Student: The target is an HTH marR-type domain-containing protein: MESREWERIVDHLLSLVPLFYRKFMLPGEFSSQRHMPPSHTQVLLLLHENGTLAVSEIGKRLAISRPNMTPLLNKLIQEELIERHYSEKDRRVILISLTAEGKLLVNQYQQFILDKLKENFQTLSEEEREKLIHSLQTIQNLILKTNE

The starting design is a 76-residue minibinder: SEEKKRLEKEAKKLIAEAIEEKEEASESYKKRIAKAAEEGDKEEAARLKNEYEWMLFLADLMIKTMIGLYIFIVNN

Folding the sequences together gives this model.
Amino acid sequence: MESREWERIVDHLLSLVPLFYRKFMLPGEFSSQRHMPPSHTQVLLLLHENGTLAVSEIGKRLAISRPNMTPLLNKLIQEELIERHYSEKDRRVILISLTAEGKLLVNQYQQFILDKLKENFQTLSEEEREKLIHSLQTIQNLILKTNE
Amino acid sequence: SEEKKRLEKEAKKLIAEAIEEKEEASESYKKRIAKAAEEGDKEEAARLKNEYEWMLFLADLMIKTMIGLYIFIVNN
Repeated sequence: MESREWERIVDHLLSLVPLFYRKFMLPGEFSSQRHMPPSHTQVLLLLHENGTLAVSEIGKRLAISRPNMTPLLNKLIQEELIERHYSEKDRRVILISLTAEGKLLVNQYQQFILDKLKENFQTLSEEEREKLIHSLQTIQNLILKTNE
Repeated sequence: SEEKKRLEKEAKKLIAEAIEEKEEASESYKKRIAKAAEEGDKEEAARLKNEYEWMLFLADLMIKTMIGLYIFIVNN
């Protein structure tokens, strides 16, 4: 009985992951924004969420090698989306932050994603949207509870 | 442990299906890119190449997530 409930949870998790990716994570929609590759987009989003970061931290967080990181950052600097400066405490440390243009681009990208989510769910009734919201809140609350 | 064995088998099946889907999509993108290049449509070829990079990235994220679930099942 307890084992059967565990099986049902795992069955749902196994089916939801590919369903979510196949339905909502569409390559054409992500690529349409300024034609940036995923790695460039990831760097900008990371900086938006975390603020200024050292180059080594960006590479660690995104699993991007040093040889791949250098040309990526140089291109983003050339496009005026990020800026480089040295730490006042340790000039060997190179810090990266978003420019004003970089922040605007990330905000536009986030709005684009929000609009696509609304578009994907536009056919749901009000009742169905409320049920979806409630279900997501329940899942979130349960996940937070298990972290203790 | 019959349930664990069933879940392991199902996870392996879903992962294999995701890998096959990625390979089929990859072949489709390669053909579309080649066709755009043959027709001299450099903008469309570049657009498709960028879209292909996004497909590979998203498919790899999905597959990695499913592998993580599989490892969790095996270890518990």

Where do they meet?

Tutor: Two binder helices lie against the target's nonpolar Val10, Leu14, Val17 and Pro18, which are flanked by charged Asp11 and Arg22. The second helix also reaches the target's stretch from Met25 to Gln42, which includes loops. All structures and binding effects here, however plausible, are predictions rather than measurements.

Student: With that design as the baseline, what does Glu53Gln do?

Tutor: Glu53, on the second helix, only grazes target Pro37 and Pro38. The replacement is predicted to be neutral, so the baseline stands. Glutamine rests against Pro38, apparently adding little.

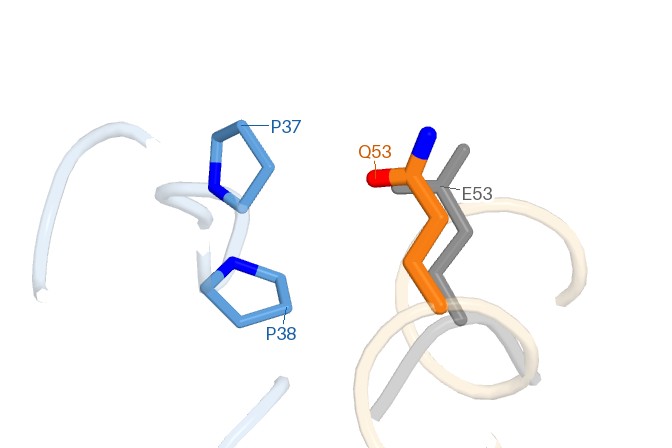
Glu53Gln near target Pro37 and Pro38, with the old side chain gray, the new one orange and target residues blue. Dashes in these pictures mark polar contacts in a single prediction; some don't hold up in repeat predictions, and the text doesn't count them.

Student: And Phe57Tyr?

Tutor: Phe57, a turn along, lies against target Pro38 and Gln42. The predicted effect is positive, and this candidate becomes the baseline. Tyrosine keeps both contacts, and its hydroxyl may suit polar Gln42. Farther away, binder Asn76 now meets target Trp6.

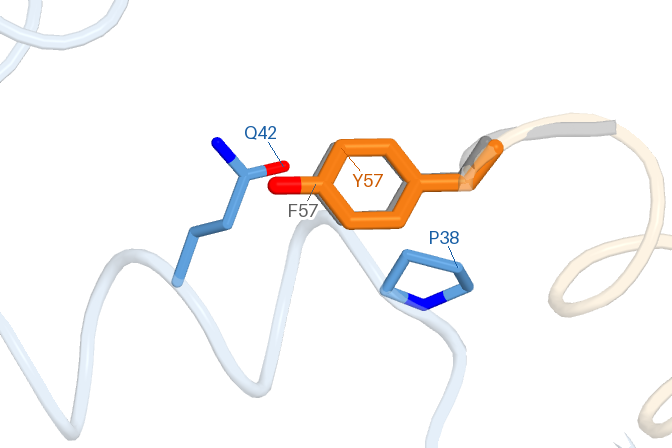
Phe57Tyr beside target Pro38 and Gln42.

Student: What about Asn50Trp?

Tutor: Asn50, on the same helix, touches target His35. This candidate ranks far worse and is dropped. No reliable bound arrangement emerges, so crowding of the target loop by the large ring is only a guess.

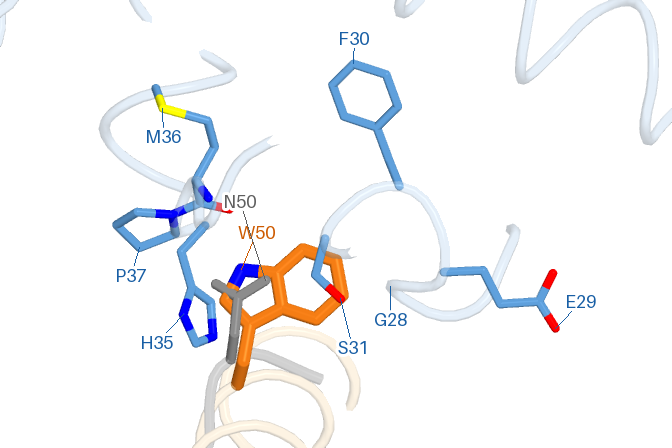
Asn50Trp with target residues including Ser31, His35 and Met36.

Student: How does Thr65Val fare?

Tutor: Thr65, also on the second helix, contacts target Val17. The candidate ranks about the same, so threonine stays. Similarly sized valine keeps that contact, suggesting the hydroxyl is dispensable. Binder Met66 gains contacts while Leu61 and Asn76 lose theirs.

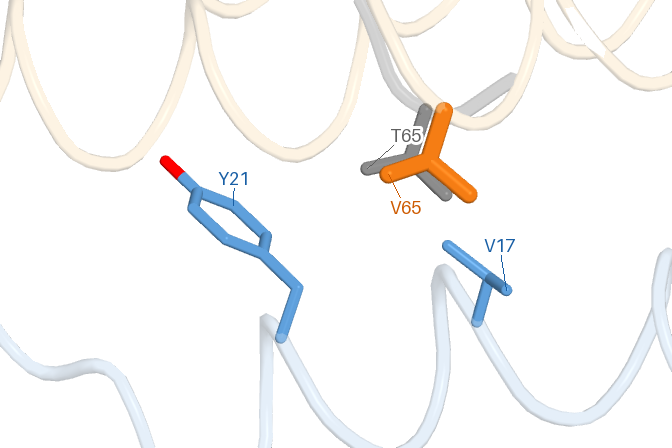
Thr65Val near target Val17 and Tyr21.

Student: And Glu10Lys, on the first helix?

Tutor: Glu10 has no consistent target partner. The replacement is predicted to be beneficial and joins the baseline. Lysine forms a salt bridge with target Asp11, hydrogen-bonds to that residue's backbone and to target Ser15, and leans on target Leu14. A positive charge probably suits this acidic neighborhood better than a negative one.

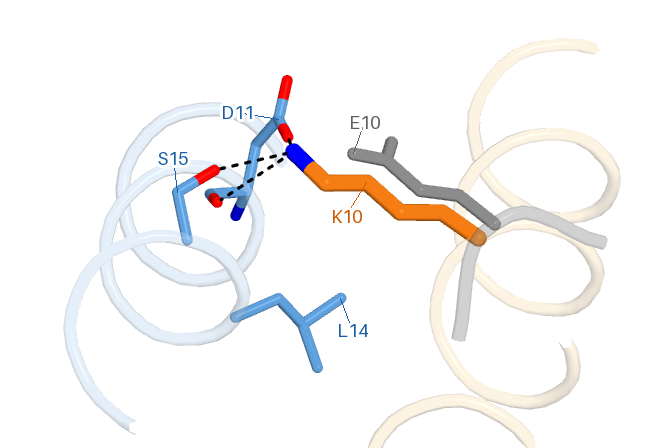
Glu10Lys with target Asp11, Leu14 and Ser15.

Student: What happens with Glu21Asp?

Tutor: Glu21, farther along that helix, rests on target Arg22 and forms a salt bridge with it. The predicted effect is neutral, and glutamate stays. Shorter aspartate loses the packing but preserves the bridge, so the extra reach seems unimportant.

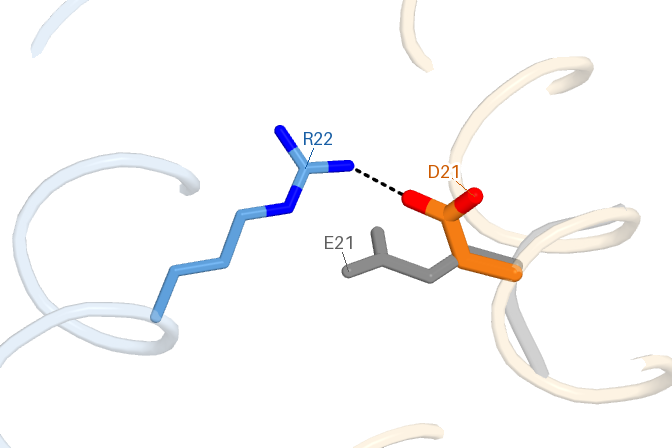
Glu21Asp beside target Arg22.

Student: And Leu61Phe?

Tutor: Leu61, on the second helix, touches target Tyr21. The modelled interaction is essentially unchanged, so leucine remains. Phenylalanine meets target Met25 instead, while binder Leu58 picks up Tyr21, perhaps an even exchange.

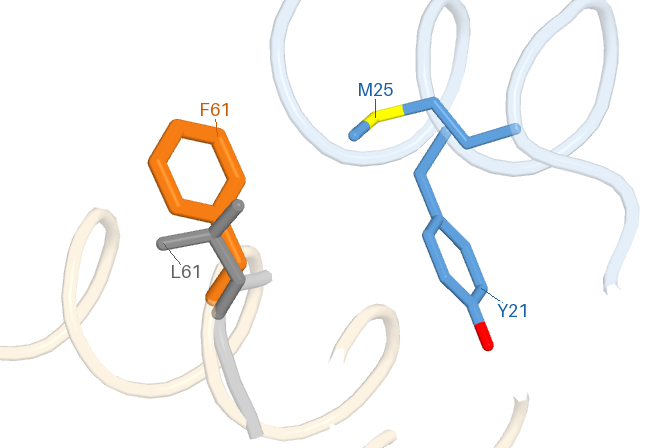
Leu61Phe near target Tyr21 and Met25.

Student: What does Leu69Trp do?

Tutor: Leu69, late in the second helix, nestles against target Leu13 and Leu14. The replacement is predicted to be deleterious and is discarded. Tryptophan keeps Leu13 but trades Leu14 for target Val10, and binder Lys10 loses its hydrogen bond to the target backbone. The bulkier ring may shift how the helices sit.

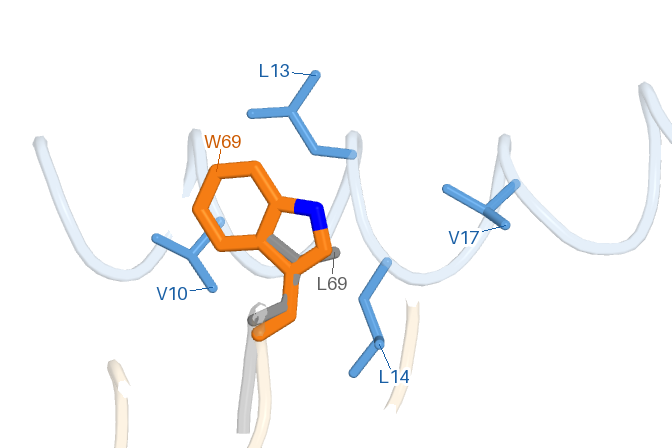
Leu69Trp with target Val10, Leu13, Leu14 and Val17.

Student: How about Phe72Tyr?

Tutor: Phe72, near the binder's end, covers target Trp6 and Val10. This candidate ranks level with the baseline and is not adopted. Tyrosine retains only Trp6, but binder Leu7 gains target Val10 and binder Ile73 gains target Leu14, possibly compensating.

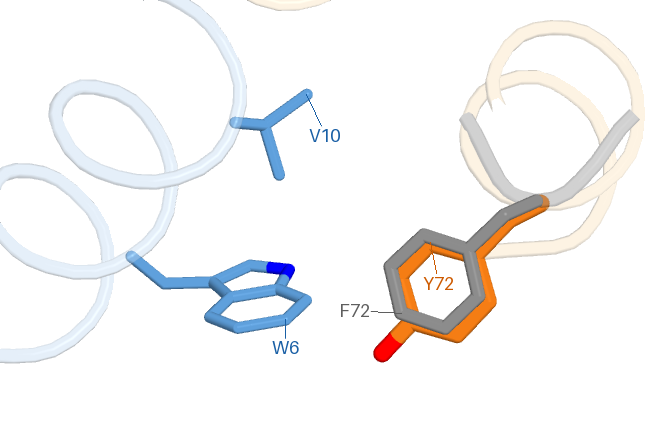
Phe72Tyr beside target Trp6 and Val10.

Student: And Met55Val?

Tutor: Met55, on the second helix, sits against target Pro27. The modelled interaction gets weaker, so methionine stays. Valine loses Pro27 and merely brushes target Leu26, probably because it is too short.

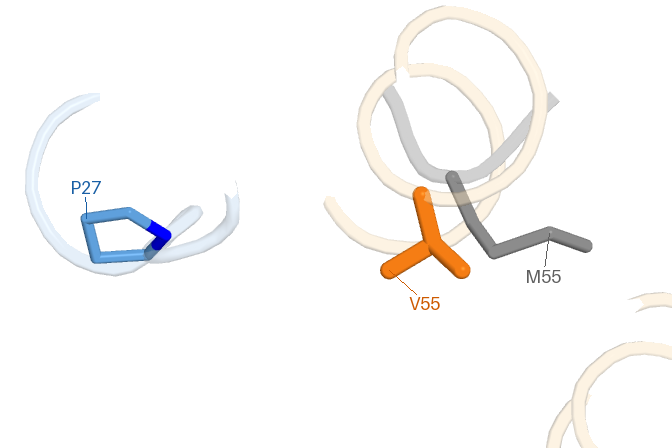
Met55Val near target Pro27.

Student: What about Leu7Phe?

Tutor: Leu7, early in the first helix, contacts target Glu7 and Asp11. The predicted effect is negative, and the baseline holds. Phenylalanine touches target Val10, Asp11 and Leu14, but binder Arg6 loses its salt bridge to Asp11, and binder Lys10 loses its backbone hydrogen bond and its packing against Leu14. The ring may displace these neighbors.

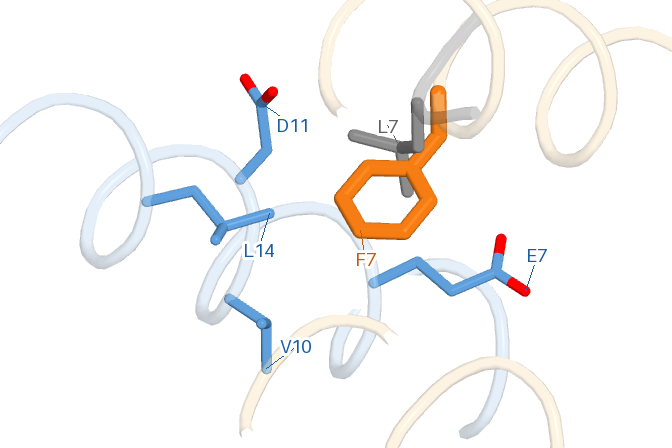
Leu7Phe with target Glu7, Val10, Asp11 and Leu14.

Student: How does Glu21Gln compare?

Tutor: Glu21 still lies against target Arg22, pairing with its charge. The replacement is predicted to be neutral and is not kept. Glutamine hydrogen-bonds to Arg22 instead. Taken with aspartate, this suggests that a polar partner suffices.

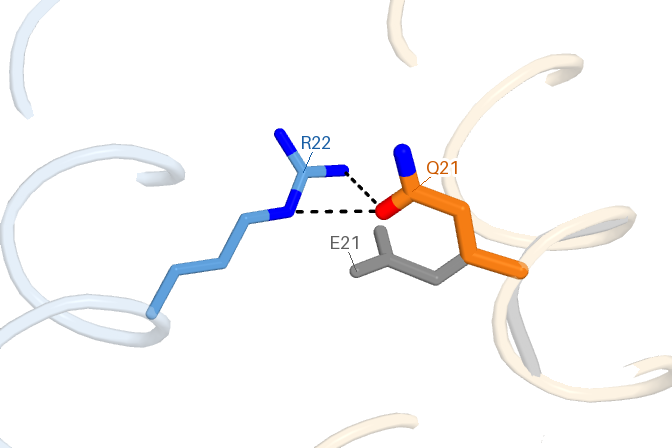
Glu21Gln beside target Arg22.

Student: And Ile73Lys?

Tutor: Ile73, near the second helix's end, rests on target Val10. The predicted effect is strongly negative, so isoleucine remains. Lysine still reaches Val10, but binder Arg6, Leu7 and Lys10 each lose an interaction with target Asp11. Putting a charge against a nonpolar surface is probably costly and may unsettle the neighboring helix.

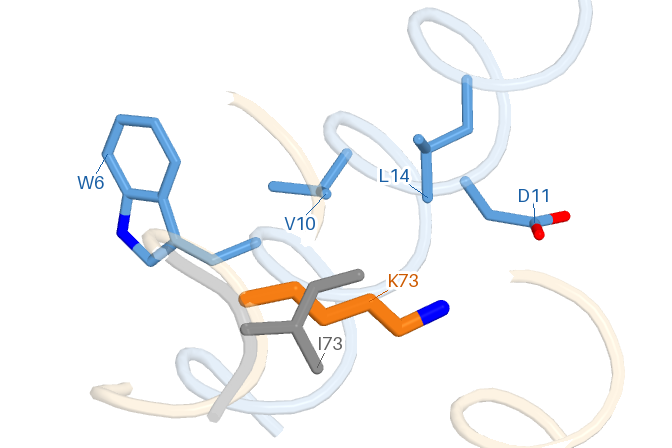
Ile73Lys near target Trp6, Val10, Asp11 and Leu14.

Student: What does Met62Tyr do?

Tutor: Met62, on the second helix, meets target Pro18 and Tyr21. The modelled interaction gets stronger, making this the baseline. Tyrosine keeps both and adds target Val17, so its broad ring plausibly covers the patch more fully. Elsewhere, binder Leu14 gains target Pro18 and binder Asn50 hydrogen-bonds to the backbone of target His35, though some contacts disappear, including binder Thr65's with Val17.

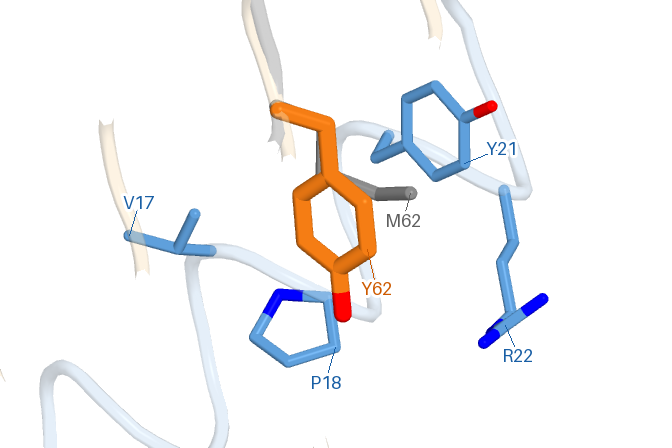
Met62Tyr with target Val17, Pro18, Tyr21 and Arg22.

Student: And Leu7Asp?

Tutor: In this baseline, Leu7 touches target Glu7, Asp11 and Leu14. The candidate ranks worse and is set aside. Aspartate contacts target Val10 and Leu14 but brings negative charge close to Asp11, and binder Lys10 loses its salt bridge and its bond to target Ser15. Repulsion is a likely contributor. Since phenylalanine also ranks worse, both size and charge seem to matter here.

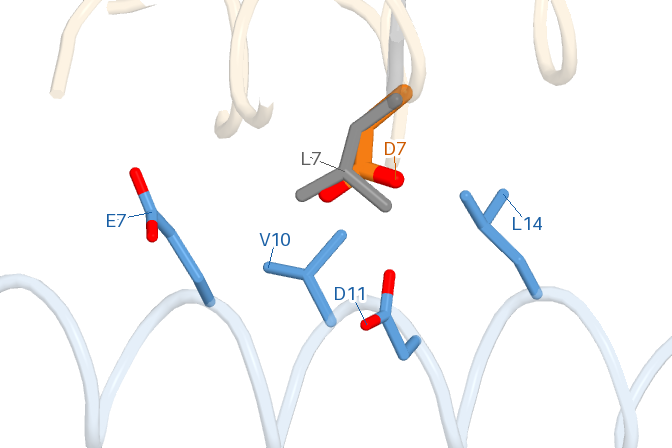
Leu7Asp near target Glu7, Val10, Asp11 and Leu14.

Student: What about Trp54Ile?

Tutor: Trp54, on the second helix, sits among target Pro27, Phe30, Pro37, Pro38 and Thr41, hydrogen-bonding to the backbone of target Met36. The replacement is predicted to be severely deleterious, and tryptophan stays. The candidate cannot be placed with confidence, so its contacts are unknown. Isoleucine lacks both the broad ring and its hydrogen-bond donor, which may explain the drop.

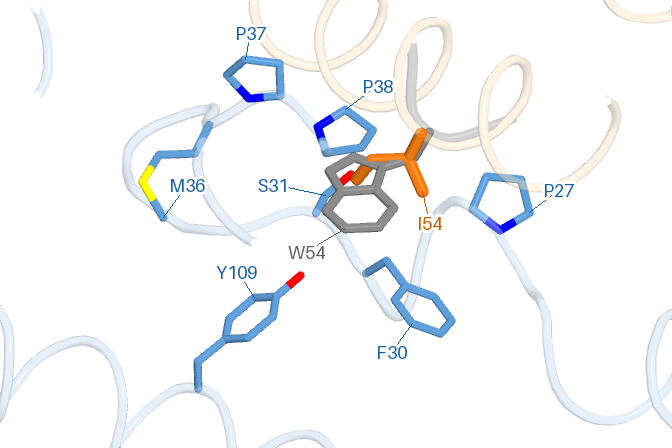
Trp54Ile laid onto the baseline's pose, with target residues including Pro27, Phe30, Met36 and Pro38.

Student: Which design ranks best overall?

Tutor: The one carrying Phe57Tyr, Glu10Lys and Met62Tyr. It ranks far better than the start, and its interface is predicted with confidence. Its sequence is: SEEKKRLEKKAKKLIAEAIEEKEEASESYKKRIAKAAEEGDKEEAARLKNEYEWMLYLADLYIKTMIGLYIFIVNN

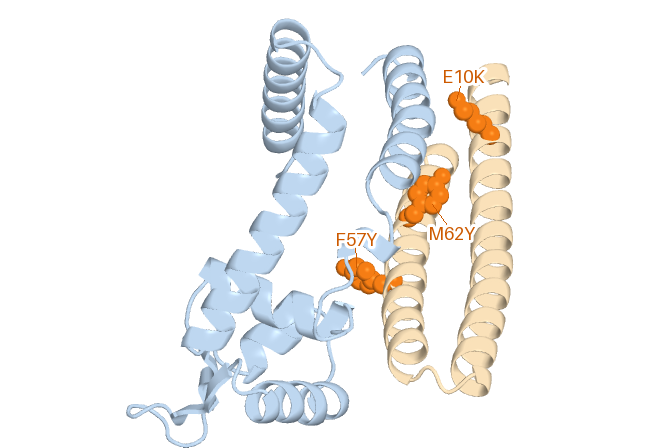
The final complex, with the target pale blue, the binder pale orange and the side chains of Lys10, Tyr57 and Tyr62 as orange spheres.

Student: So what does this target want from a binder?

Tutor: On the binder's second helix, the predictions favor aromatic side chains at particular places: Trp54 among the target's prolines, Tyr57 hydrogen-bonding to target Gln42 as it does in the final design, and Tyr62 across target Val17, Pro18 and Tyr21. Around them, they favor compact, polar Asn50, long, nonpolar Met55, and aliphatic Leu69 and Ile73. On the first helix, they favor medium-sized, nonpolar Leu7 and positive Lys10, which joins binder Arg6 at target Asp11. Binder positions 21, 53, 61, 65 and 72 tolerate the conservative replacements tried.

The predictions argue against bulky rings at binder positions 7, 50 and 69, smaller branched side chains at 54 and 55, negative charge near target Asp11, and lysine against target Val10.